# Shaping a nanobody against a putative quinol monooxygenase

The target, a putative quinol monooxygenase from Rosenbergiella epipactidis: MTVEILARLKTKPEYAQTAHELLLRIVNETHKEEGCEEYQLHVDVEHCHHFVMTEKWRSQSDLDKHSHSAHIEALKSVMDKYFTEFSLFNMTRLS

The starting binder, a nanobody (VHH): DVQLVESGGGLVQPGGSLRLSCAASESIFSKYAIAWYRQGPGEQRELVAVIWTDGFTIYADSVKGRFTISRDNAKNMVYLLMSNLRPEDTAVYYCNRNKNGPWGQGTQVTVSS

Structure prediction before any mutation:
Amino acid sequence: MTVEILARLKTKPEYAQTAHELLLRIVNETHKEEGCEEYQLHVDVEHCHHFVMTEKWRSQSDLDKHSHSAHIEALKSVMDKYFTEFSLFNMTRLS
Amino acid sequence: DVQLVESGGGLVQPGGSLRLSCAASESIFSKYAIAWYRQGPGEQRELVAVIWTDGFTIYADSVKGRFTISRDNAKNMVYLLMSNLRPEDTAVYYCNRNKNGPWGQGTQVTVSS
């Protein structure tokens, strides 16, 4: 069963550009992973330090592998340096 | 896929330097960011440094400024140059693309006078 994720990330305003560049690099690495069907980064047009990642994974096992990949572990290691908020939502499409 | 293979560990005095090597298959090297981890006696494995396929790097605060991770794309090798070593750097060092494994044998680094 496919897994759909919405991740909300808010950066410290002074680190918005650094975080944006890091998140784009994460997107590029994640697209190489087996089972990654969608991984797209969005920024709030009115709040340049508010980001949303939309994700679709072939299976929960693929998502679990992703969550322990080296590039995600790197993100976790700098989370409190660059971000003030990180939230994940498991989603079911209603339409 | 085949495990990554660590080498280059040894006994070194405080303040010394050592370079660890991580041999990877081409398929792992070209597709995945690779990390060095370490595990001290009785401790959990902890992240030390990560190098991405494009060469971008992130370091743990405890080693920043002392350790340098690098990659050689021609040899499919990742290196960890450790400088100004301290006793608390004593650990088995592992390289890997995924924290859940599989893990290699690792390479022991011992910093002792």

The site was largely helical. One target stretch offered the nonpolar L22 and I26 beside the charged R25, E29 and K32. Another ran from K65 and H68 through A70, H71 and E73 to A74.

All structures here were computed, and every outcome reflects a predicted interface, with no affinity measured. Residues are numbered sequentially along each chain, without an antibody numbering scheme. Each step swapped binder residues in the baseline, the best design up to that point.

## 1. F56L

Binder F56, in CDR2, rested against target L22 and R25. With leucine there, the design came out behind in the prediction and was dropped. L56 still reached R25 but not L22, so the smaller side chain probably left nonpolar surface uncovered.

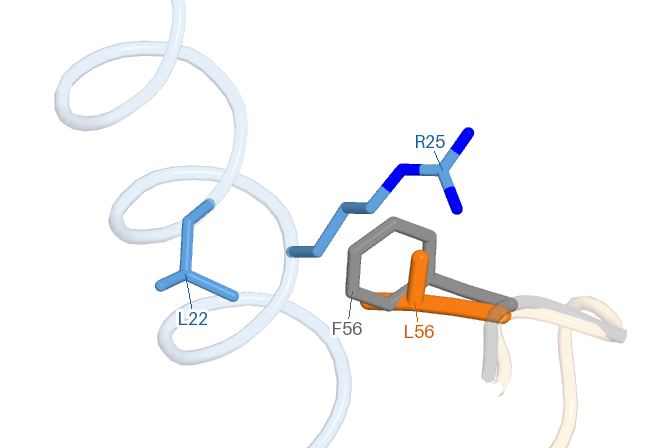
F56L beside target L22 and R25, with the old side chain in gray, the new one in orange and target residues in blue. The close-ups each come from a single predicted structure, whose polar contacts are dashed; a bond that most other predictions lack is treated as absent in the text.

## 2. Y32W

In CDR1, binder Y32 only grazed target E29. The prediction put the swap behind the baseline, and it was discarded. W32 leaned on target E33, while binder W52 lost target I26. The larger ring may have shifted the neighboring loop.

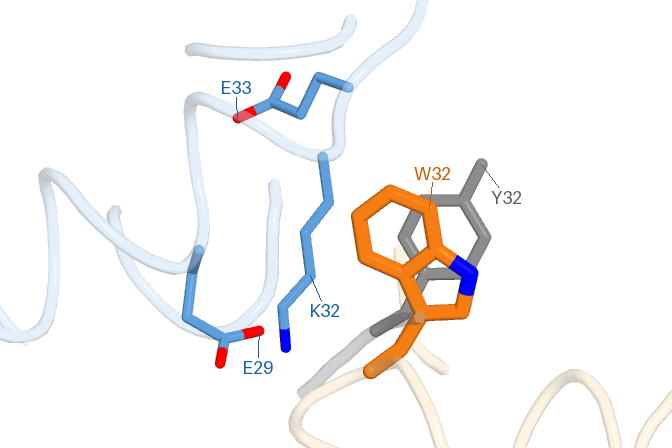
Y32W with target E29, K32 and E33.

## 3. I34M

Binder I34, also in CDR1, had marginal contact with target A70. Methionine came out level, leaving the baseline unchanged. M34 was just as peripheral, which may explain the tolerance. Binder W52 again lost target I26, so that loss alone was unlikely to explain step 2.

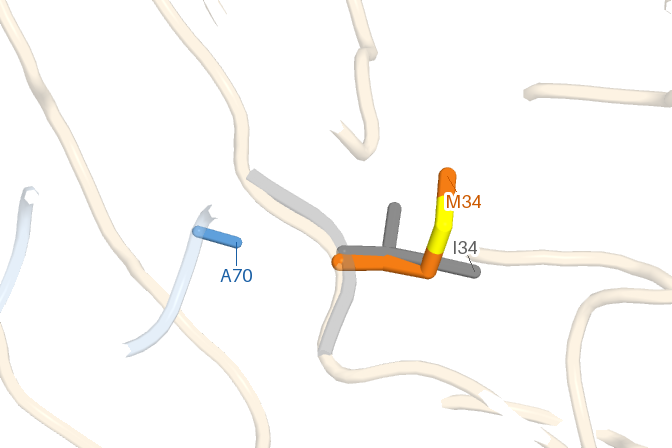
I34M near target A70.

## 4. T53I

Binder T53, in CDR2, lay against target E29 and hydrogen-bonded to both E29 and K32. Isoleucine came out behind and was not kept. I53 touched K32 but formed neither bond. Both side chains are beta-branched, so the likely loss was threonine's hydroxyl, which can donate a hydrogen bond to a carboxylate and accept one from a lysine.

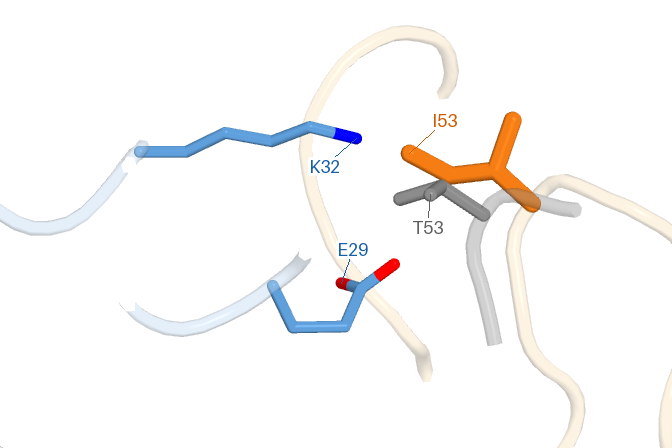
T53I with target E29 and K32.

## 5. N98H

In CDR3, binder N98 hydrogen-bonded to the backbone of target K65 and sat against H68. This swap fell far behind in the prediction and was dropped.

H98 kept the hydrogen bond but lay against target K65 and S69 instead of H68. Over in CDR2, W52 lost target R25 and I26, and T53 no longer nestled against E29. The bulkier ring seemed to disturb the seating of the whole binder.

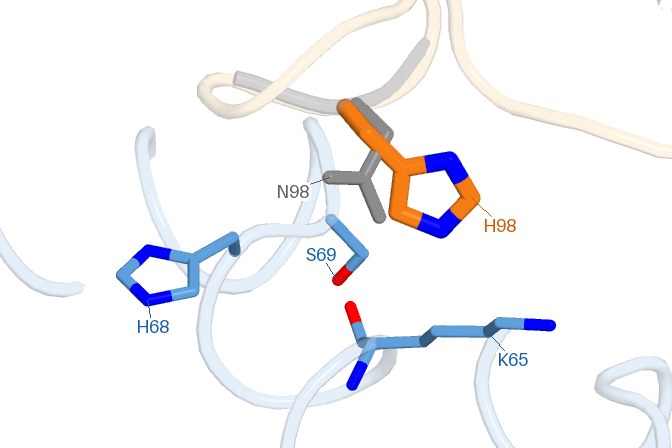
N98H among target K65, H68 and S69.

## 6. I34M+F56Y+K99R

Binder I34 skimmed target A70, and F56 covered target L22 and R25. Binder K99, in CDR3, shared a backbone-to-backbone hydrogen bond with target H68 and lay along H68 and E73. Together the swaps came out ahead, and all three entered the baseline.

M34 remained marginal, and R99 kept the lysine's contacts. Y56 held target R25, while binder I58 took over L22, a compensation absent in step 1. Arginine plausibly suited the acidic E73. I34M had been neutral alone, but neither other swap was isolated, so the gain belonged to the combination.

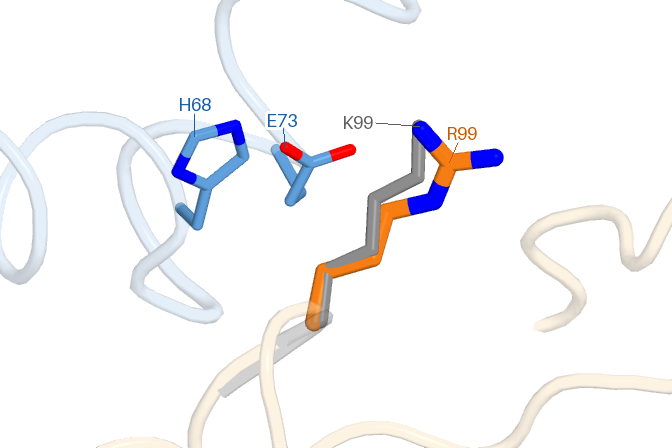
K99R with target H68 and E73.

## 7. W52F

Binder W52, in CDR2, bridged both stretches of the site, touching target L22, R25, E29, H71 and A74. Phenylalanine came out ahead in the prediction and was carried forward. F52 kept all those partners and also reached I26. The smaller, wholly nonpolar ring probably settled more comfortably between the helices.

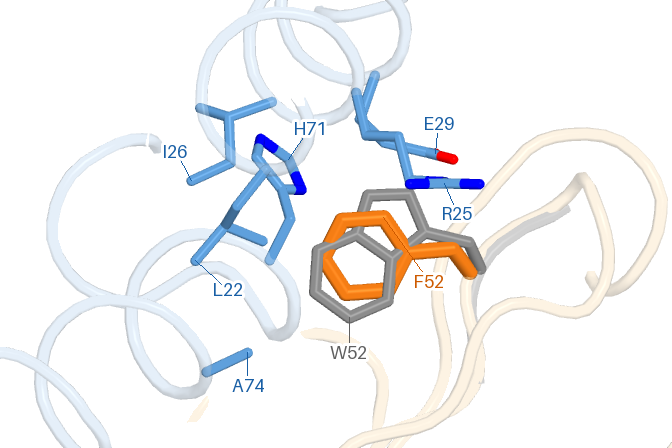
W52F amid target L22, R25, I26, E29, H71 and A74.

## 8. K31R

Binder K31, in CDR1, brushed target E29 and K32. Arginine came out about even, and the baseline stood. R31 merely skimmed K32. Exchanging one positive side chain for another at the rim apparently mattered little.

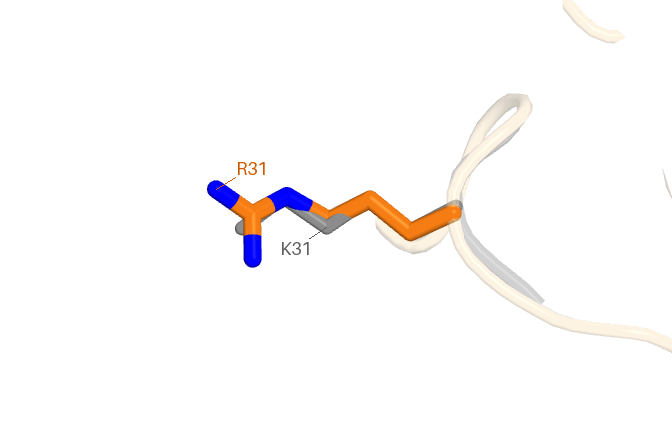
K31R, with no target residue close enough to be drawn.

## 9. G101D

Binder G101, in CDR3, had no lasting contact with the target. The prediction placed aspartate level with the baseline, so glycine stayed. D101 formed a salt bridge with target K65, and binder N98 gained contact with K65 and S69. These additions brought no clear benefit, perhaps because charges that pair up must give up favorable contact with water.

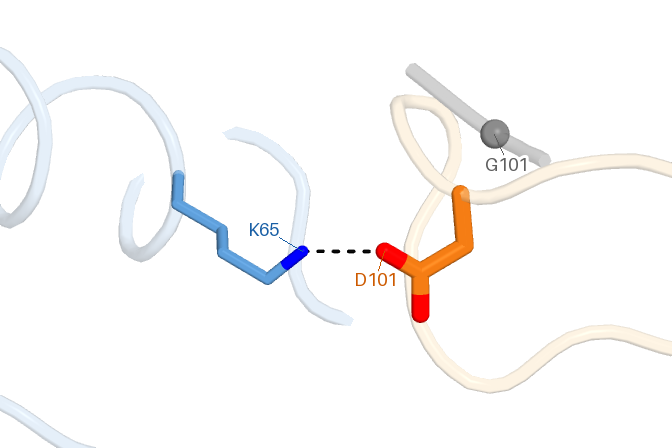
G101D beside target K65.

## 10. F52Y

Binder F52 was seated among target L22, R25, I26, E29, H71 and A74. Tyrosine came out behind and was set aside.

Y52 kept every partner and added a hydrogen bond to the backbone of H71, which binder A33 now also touched. The contacts did not explain the setback. One possibility was that the hydroxyl crowded a space better suited to a compact nonpolar ring, consistent with phenylalanine's lead over tryptophan.

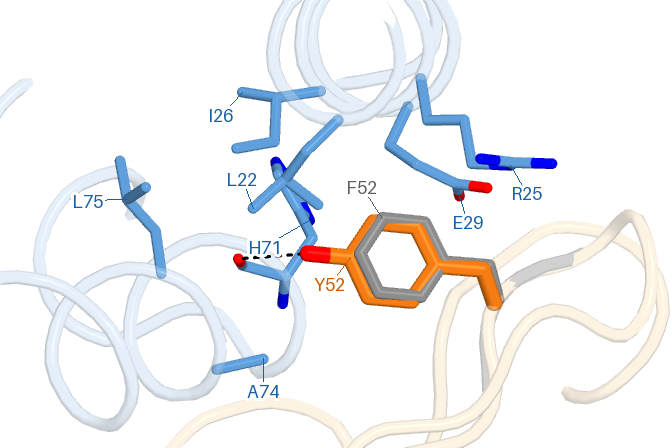
F52Y amid target L22, R25, I26, E29, H71, A74 and L75.

## 11. N100S

Binder N100, in CDR3, rested against target H68. Serine came out neither ahead nor behind and was not adopted. S100 made the same contact, suggesting that either small polar side chain would serve.

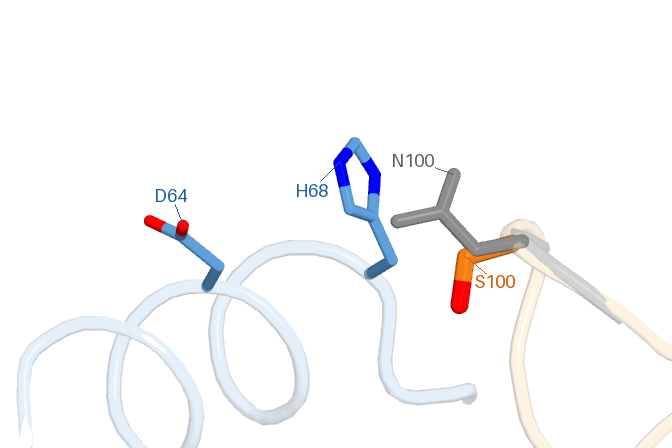
N100S with target D64 and H68.

## 12. V50G

Binder V50, in CDR2, covered target A70 and A74. With glycine, the design came out behind, so valine remained.

G50 had no persistent contact. Binder F52 lost target A74, and R99 lost a salt bridge to target E73 that it had formed in the current baseline. Binder A33 gained target A70 and H71, and Y56 gained target L22, without making up the difference. Alanines present a low, nonpolar surface, and valine probably supplied the bulk to meet it.

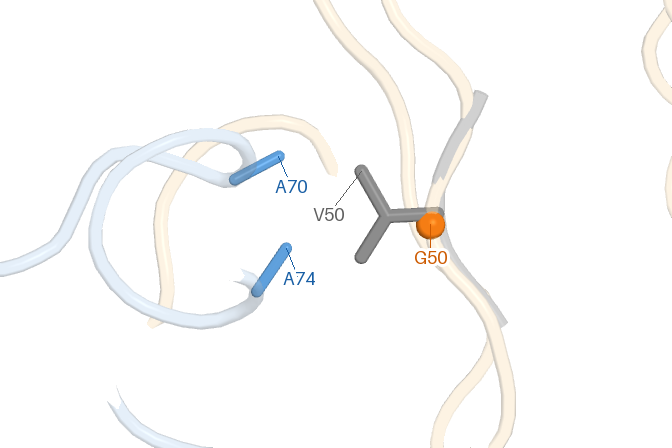
V50G opposite target A70 and A74.

## 13. T53Y+N96F+N98Y

Binder T53 hydrogen-bonded to target E29 and K32. In CDR3, N96 grazed target A70, while N98 bonded to the target K65 backbone and touched H68. The trio came out far behind and was discarded.

Y53 only brushed target R25, and neither F96 nor Y98 held on to the target. Binder F52 lost target I26, and I58 lost target A74. No single swap could be blamed, though steps 4 and 5 suggested that positions 53 and 98 needed their small polar side chains.

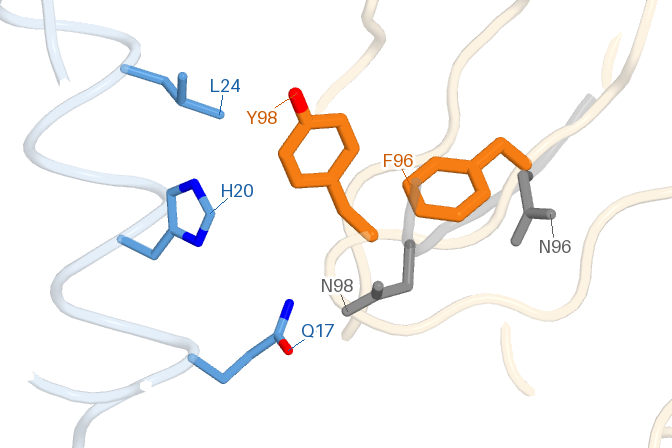
N98Y and N96F, with the old binder laid onto the new pose and target Q17, H20 and L24 drawn.

## 14. R97D

Binder R97, in CDR3, made a backbone-to-backbone hydrogen bond with target A70. Aspartate left the design far behind in the prediction, and arginine was retained.

D97 scarcely met A70. The neighboring binder residues N98 and R99 lost their hydrogen bonds to the target backbone at K65 and H68, and R99 no longer lay along E73. Although position 97 had bonded through its backbone, its side chain probably helped position the whole loop.

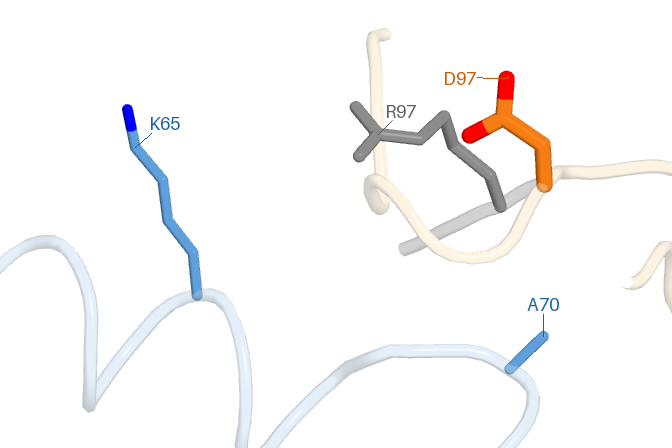
R97D with target K65 and A70.

## 15. M34R+D54K+R99E

Binder M34 skimmed target A70, and D54, in CDR2, formed a salt bridge with target R25. Binder R99 bonded to the target H68 backbone and paired with E73. The prediction put this combination far behind, and none of it was kept.

R34 stayed marginal. K54 lost the salt bridge and only grazed target N28 and E29. E99 kept the backbone bond and added another to H68, but placed a negative charge near E73. Target L22 passed from binder F52 to Y56. The charge reversals were likely culprits, though their effects could not be separated from each other or from M34R.

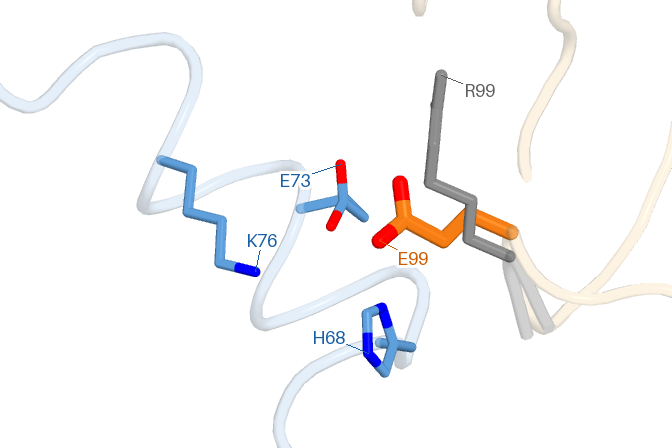
R99E with target H68, E73 and K76.

## 16. Y32W+F52Y+I58S

Binder Y32 brushed target E29 and K32, F52 spanned both helices, and I58, in CDR2, covered target L22 and A74. These swaps came out far behind, and the baseline held.

W32 just reached target E29. Y52 kept R25, E29 and H71 but lost the nonpolar L22, I26 and A74, and S58 had only faint contact with A74. The hydrophobic center had probably loosened. Y32W and F52Y had each trailed alone, so the share due to I58S was unknown.

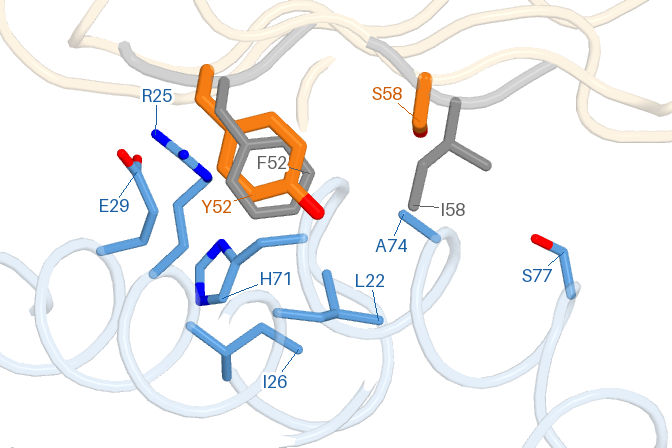
F52Y and I58S with target L22, R25, I26, E29, H71, A74 and S77.

## The resulting design

The best design came from step 7 and carried I34M+W52F+F56Y+K99R. It came out far ahead of the start, with a confidently predicted interface.

Its sequence: DVQLVESGGGLVQPGGSLRLSCAASESIFSKYAMAWYRQGPGEQRELVAVIFTDGYTIYADSVKGRFTISRDNAKNMVYLLMSNLRPEDTAVYYCNRNRNGPWGQGTQVTVSS

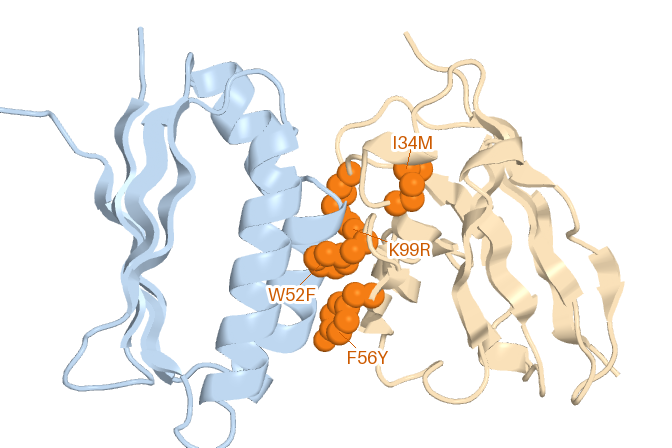
The whole final complex, with the target in pale blue, the binder in pale orange and side chains that differ from the start as orange spheres.

## What this target wants from a binder

The predictions favored a nonpolar center built from CDR2. Phenylalanine did best at binder position 52, spanning target L22, I26, H71 and A74. Around it, V50 covered target A70 and A74, I58 covered L22 and A74, and an aromatic ring at 56 lay against R25.

At the polar edge, the favored design paired the binder's T53 hydroxyl with target E29 and K32, acidic D54 with target R25, and basic R99 with target E73. In CDR3, R97, a small polar N98 and R99 held the target backbone at A70, K65 and H68. Binder positions 31, 34, 100 and 101 tolerated the single swaps tried, without gain.

The predictions argued against tryptophan at 32, tyrosine at 52, stripping the side chain from 50, leucine at 56, larger side chains at 53 or 98, and an acid at 97. Reversing the charges at 54 and 99 also looked unfavorable, though it was tested only in combination.